# Fitting a helical minibinder to a BRCT domain-containing protein

The target is a BRCT domain-containing protein from Pseudodesulfovibrio, possibly a single domain of it, and the binder has 64 residues.

Target sequence: MPESRARAIMVETGLAEEEYSDLSEWELWEAICKLPGSFRQQFYAPEICFTGFGRGKEKAMLQEIARMNGYIVRSDVTNGLTFLCCGPEPGPAKIEKAEFRGVEMISLESFLGAVGIPMP

Starting binder: RRRRSRSERRRRRRFLRELMIPVLISIVLRLLRAYEQGNVPAFFRYFKAFVKVAKLFEEEVKEQ

Here is the predicted structure of the unmutated complex.
């Protein structure tokens, strides 16, 4: 039985045990953050950008909700973006980029549902 | 003295408070779970989120 979640993740990498067996908990998490993208698909962190939320405090809060749920927050529609979350007044440039790059556009309600927060 | 519509002010207050308060509660519950599980990276991630959202909530309350 693995003593920690970090060790369980390292077991699934296929690395020889001696490569990680004497690492501390912090060293294990640091190594996990550096794993190749092909392995990270098992522990995939979706990338999200928020557009169309007219109040900076609302956008900032949504970004923190995303970060705490394991999302990587982007300020623009980057090449690896998974979702563009659109509020009431989405930026036309970001929509155009998302369409060009094939990024899935989602509503606030869909995002909040995915992270377990009811929409009022 | 500026006036805004009562409907617009009520909608903004409801949205912010009804979303921000459930968010803060959700973060606290996840902090407690991460603490009980010994999940150090998750705990610090939730703690950073709590501090930032709590500051945003405090600022929003002061502006009303």

The starting design sits on the target with two helices. From the first, Leu19, Met20 and Val23 rest on target Met61, Ile27 meets target Met68, and Arg30 hydrogen-bonds to target Asn69 and the backbone of Val115. From the second, Tyr46 and Ala49 touch target Met68, Val53 and Leu56 cover target Met61, and Lys52, Glu60 and Glu63 form salt bridges.

All structures and binding effects described here are computed, not measured. Each trial alters the binder and is compared with the baseline, the best design so far.

## Trial 1

What do R12H and V23A do?

Prediction: Binding is about unchanged, so the baseline stays. His12 removes a positive charge near target Arg55, while Ala23 only grazes target Met61, Ile65 and Ile117, which valine packs against. The pose shifts, and reduced repulsion may offset the thinner packing.

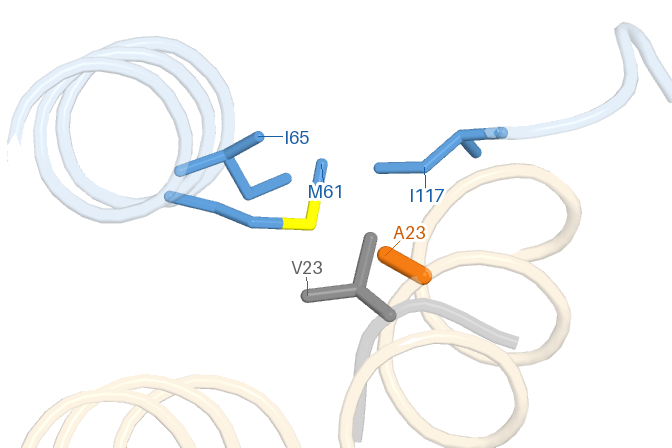
V23A beside target Met61, Ile65 and Ile117, with the old side chain gray, the new one orange and target residues blue. The close-ups each come from a single predicted structure, whose polar contacts are dashed; the discussion ignores those that don't recur across predictions.

## Trial 2

How does the binder fare with R12A and R30S?

Prediction: It does about as well as the baseline, which is retained. Ser30 loses arginine's hydrogen bonds to target Asn69 and Val115. Possibly in compensation, Ala12 removes the like charge near target Arg55, and the shifted pose brings binder Leu16 against target Glu58.

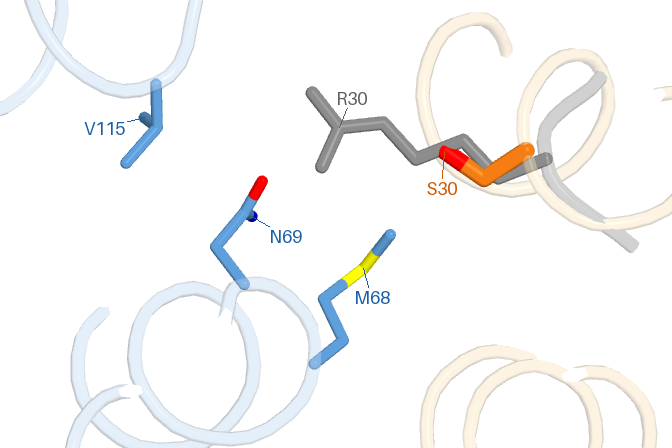
R30S with target Met68, Asn69 and Val115.

## Trial 3

What follows from A49L and K52L?

Prediction: The variant is a poorer predicted binder and is dropped. It has no reliable placement, so only the old contacts offer clues. Leucine may crowd the spot where Ala49 meets target Met68, and it cannot replace the salt bridge from Lys52 to target Glu64.

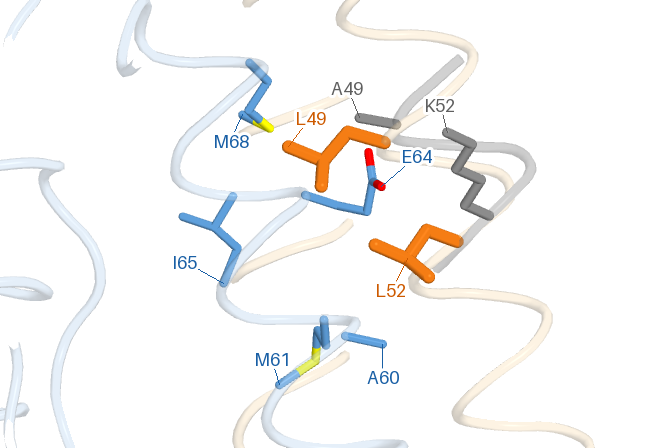
A49L and K52L laid onto the earlier pose, with target Ala60, Met61, Glu64, Ile65 and Met68.

## Trial 4

What is the effect of L16V and V53I?

Prediction: This is a better predicted binder, and both substitutions enter the baseline. Position 16 has no steady target contact before or after. Ile53 meets target Met61 and Glu64 as valine does, and its extra carbon may fill the space more snugly, though neither change is tested alone.

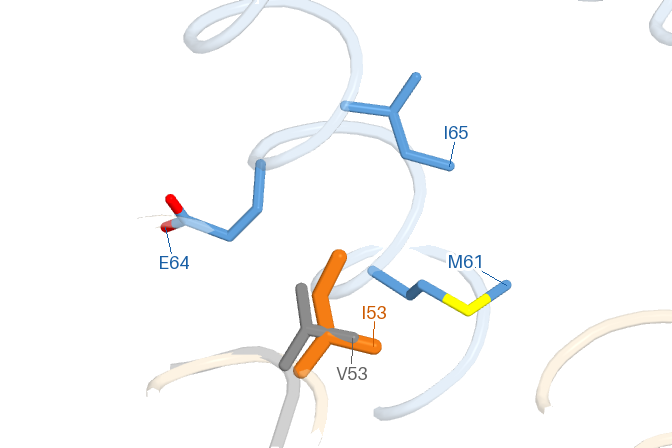
V53I with target Met61, Glu64 and Ile65.

## Trial 5

Where do I27V and A49N lead?

Prediction: They give a far poorer predicted binder, and the baseline holds. No dependable pose emerges. Both original residues pack against target Met68, so shortening one while making the other larger and polar plausibly spoils that nonpolar fit.

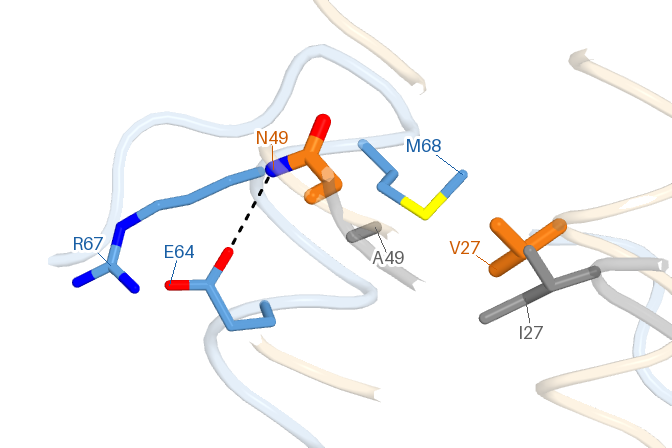
A49N and I27V with target Glu64, Arg67 and Met68.

## Trial 6

What happens with L56D and E60Y?

Prediction: The result is a far poorer predicted binder, which is set aside. Its position on the target is uncertain. Aspartate puts a charge, probably costly to bury, where Leu56 covers target Lys57, Ala60 and Met61. Tyrosine also forfeits the salt bridge from Glu60 to target Lys57.

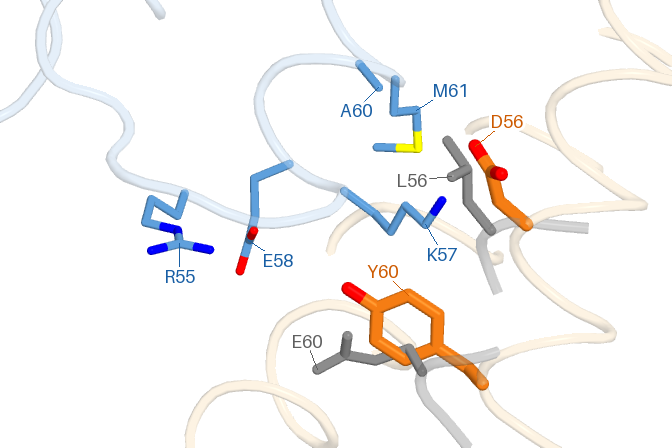
L56D and E60Y with target Arg55, Lys57, Glu58, Ala60 and Met61.

## Trial 7

How do L19I and Y46T affect binding?

Prediction: Together they make a far poorer predicted binder, and neither is kept. The variant finds no convincing pose. Isoleucine branches closer to the backbone than Leu19 and may fit target Met61 and Met119 less well, while threonine lacks the ring that Tyr46 lays on target Met68.

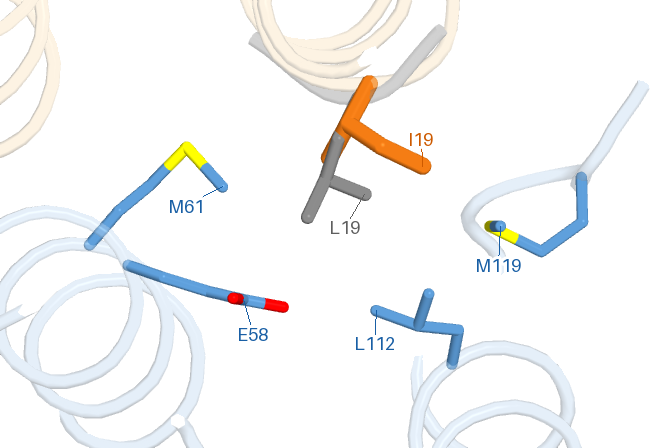
L19I laid onto the earlier pose, with target Glu58, Met61, Leu112 and Met119.

## Trial 8

What comes of V16T and S26N?

Prediction: Little changes, and the baseline remains. Thr16 gains contact with target Glu58. Asn26 reaches farther than serine, hydrogen-bonding to the backbone of target Gly116 and packing against Ile117. Binder Phe15 gains contacts too, but Leu19 loses target Met119, and the additions bring no clear benefit.

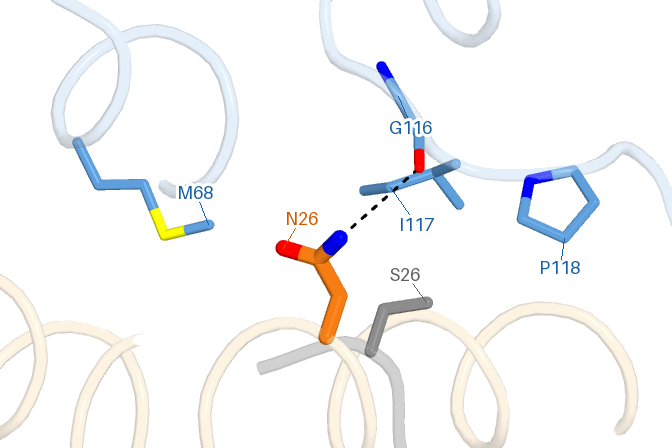
S26N with target Met68, Gly116, Ile117 and Pro118.

## Trial 9

What if R12A is paired with R30A?

Prediction: A far poorer predicted binder results, and it is discarded. No trustworthy pose is found. Alanine cannot make Arg30's hydrogen bonds to target Asn69 and Val115, but Trial 2 loses those with little effect. Here Arg12 has no steady target contact, so removing it may offer no compensation, though the contacts do not settle this.

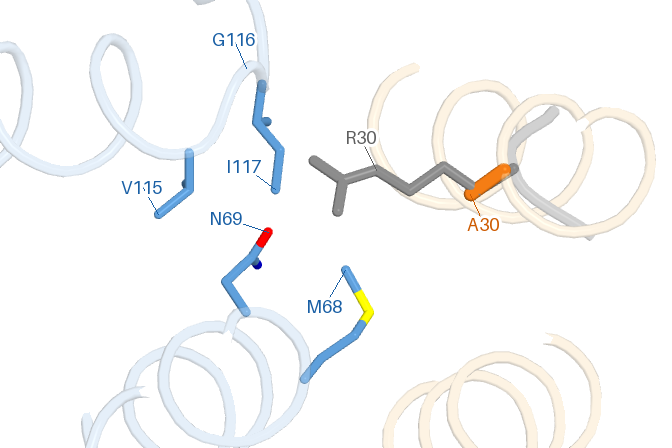
R30A laid onto the earlier pose, with target Met68, Asn69, Val115, Gly116 and Ile117.

## Trial 10

How does the design respond to A49S and E60Q?

Prediction: It becomes a far poorer predicted binder, so the baseline stands. Its placement is unresolved. Serine brings a hydroxyl to the nonpolar contact with target Met68, and glutamine lacks the charge that pairs Glu60 with target Lys57. Either could be responsible.

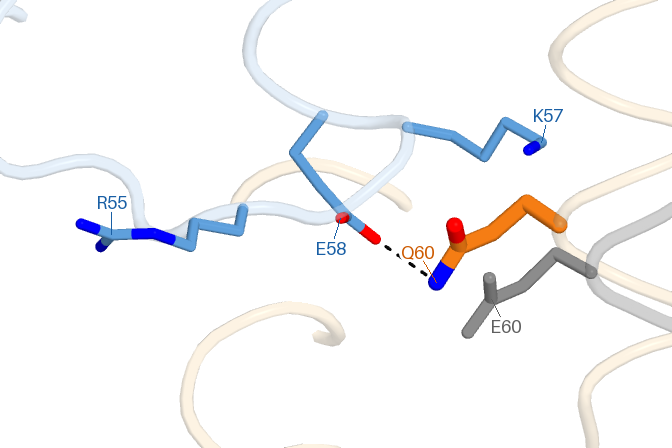
E60Q with target Arg55, Lys57 and Glu58.

## Trial 11

What do R4Q and E63A change?

Prediction: This variant is a poorer predicted binder and goes no further. Position 4 makes no steady target contact in either form. Ala63 gives up the salt bridge to target Lys57, which is the likelier cause.

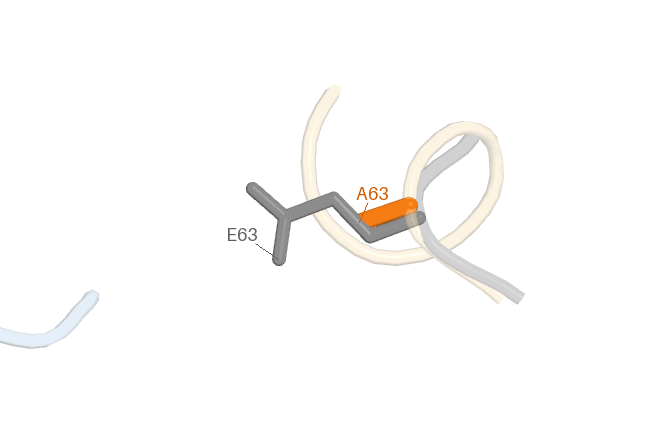
E63A, with the old binder laid onto the new pose and no target residue close enough to draw.

## Trial 12

What is the outcome of R1G and P41R?

Prediction: The pair yields a better predicted binder and is carried forward. Neither position touches the target steadily, before or after. Elsewhere, binder Arg12 gains packing with target Arg55 and Leu19 loses target Met119, so the contacts do not explain the gain.

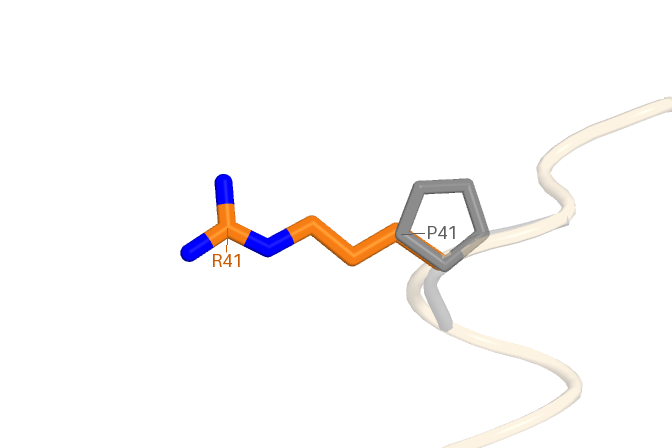
P41R, with the old binder laid onto the new pose and no target residue within drawing range.

## Trial 13

How do N39D and R45M play out?

Prediction: They produce a far poorer predicted binder, leaving the baseline in place. Loop position 39 stays clear of the target. Arg45 packs against target Met68 and hydrogen-bonds to its backbone, whereas Met45 does neither, and the pose shifts. That bond may matter in this baseline, although the new charge at 39 could also contribute.

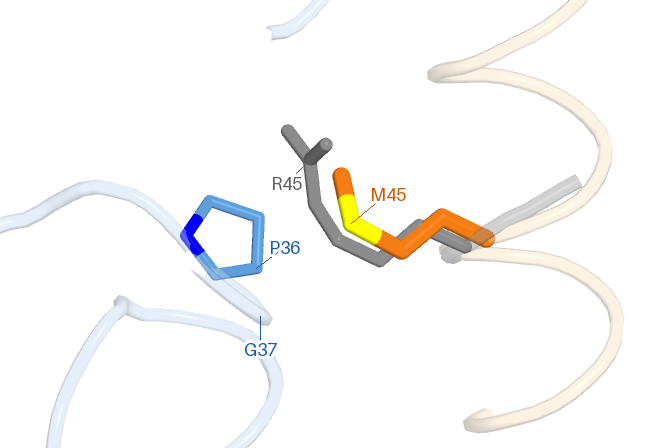
R45M near target Pro36 and Gly37, with the old binder laid onto the new pose.

## Trial 14

What results from R4L and P22V?

Prediction: The design is a far better predicted binder and becomes the baseline. Arg4 lies near the like charge of target Arg55, whereas Leu4 packs against target Pro88 and Glu89 and makes a backbone hydrogen bond to the latter. Val22 rests on target Pro118 and Pro120, where proline has no steady contact, and may also steady the helix.

In the shifted pose, binder Arg12 leaves target Arg55 and Lys57 for a salt bridge with Glu58, and binder Arg9 pairs with target Glu89. Wider packing and better charge matching probably both help, but the two substitutions cannot be credited separately.

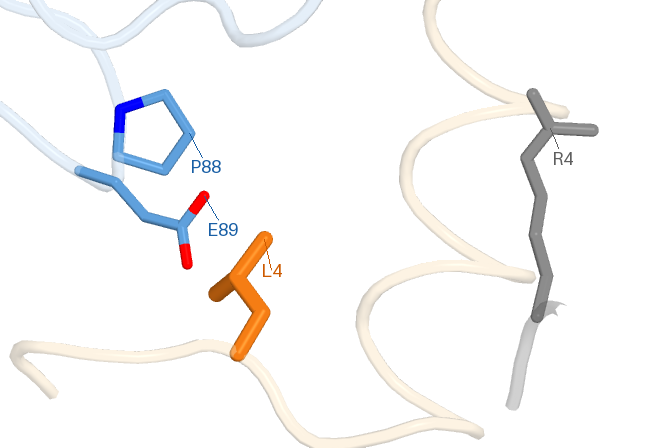
R4L with target Pro88 and Glu89, the old binder laid onto the new pose.

## Trial 15

What do S26N and R45M do in combination?

Prediction: Binding stays about level, and neither is adopted. Asn26 again bonds to the backbone of target Gly116. Met45 packs against target Met68, while binder Arg30 loses its contact there. Arg45 only brushes the target in this baseline, which may explain why replacing it is tolerated here, unlike in Trial 13.

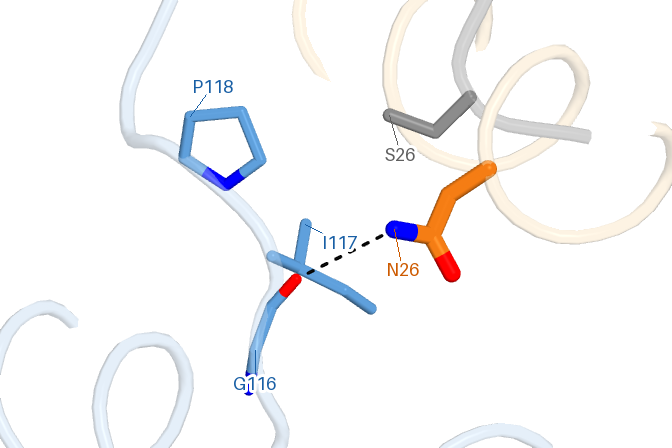
S26N with target Gly116, Ile117 and Pro118.

## Trial 16

What happens under I53M and E63Q?

Prediction: The variant is a far poorer predicted binder and is not kept. Met53 adds target Ile65 to its contacts with Met61 and Glu64, but the longer side chain may unsettle the fit: binder Arg30 and Leu56 each lose some packing. Gln63 also surrenders the salt bridge to target Lys57, echoing Trial 11.

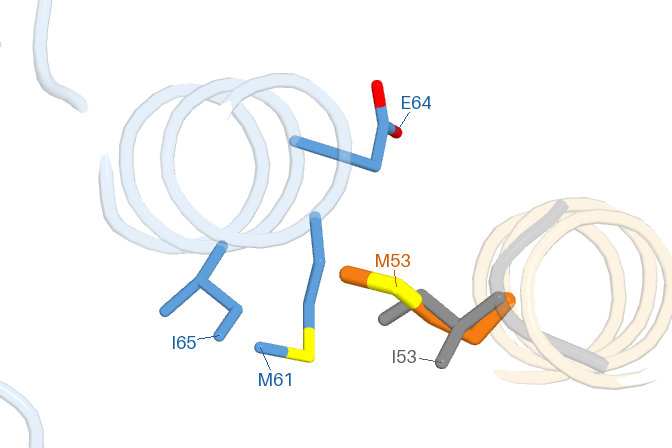
I53M with target Met61, Glu64 and Ile65, the old binder laid onto the new pose.

## What this target asks of a binder

The best design comes from Trial 14 and carries R1G, R4L, L16V, P22V, P41R and V53I. It is a far better predicted binder than the start, with a confidently modelled interface.

Final binder: GRRLSRSERRRRRRFVRELMIVVLISIVLRLLRAYEQGNVRAFFRYFKAFVKIAKLFEEEVKEQ

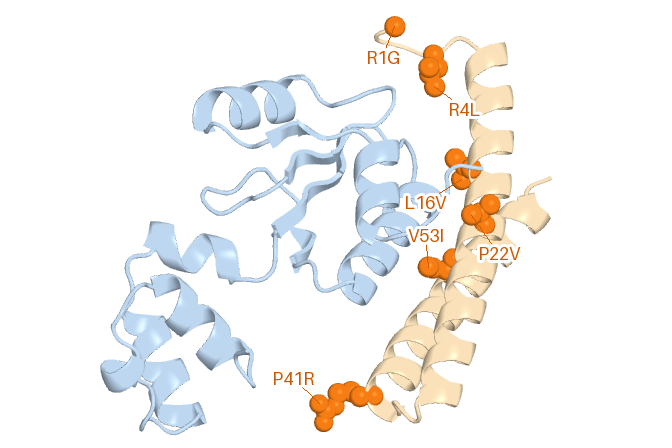
The whole final complex, with the target pale blue, the binder pale orange and side chains that differ from the start as orange spheres.

The predictions favor a nonpolar core, with binder Leu19, Met20, Val23, Ile53 and Leu56 around target Met61, and binder Ile27, Tyr46 and a small Ala49 on target Met68. They also favor extending that surface, with binder Leu4 on target Pro88 and binder Phe15 and Val22 on the target's proline-rich tail.

At the rim, they favor complementary charges: binder Arg9 with target Glu89, Arg12 with Glu58, Lys52 with Glu64, and Glu60 and Glu63 beside Lys57. Binder Arg30 supplies hydrogen bonds, though its importance seems to depend on context.

The predictions discourage larger or polar residues at binder position 49, a charge at 56, loss of the acids at 60 and 63, and probably positive charges near target Arg55. Since every trial changes two residues, these preferences remain inferences, and added contacts alone do not ensure a better predicted binder.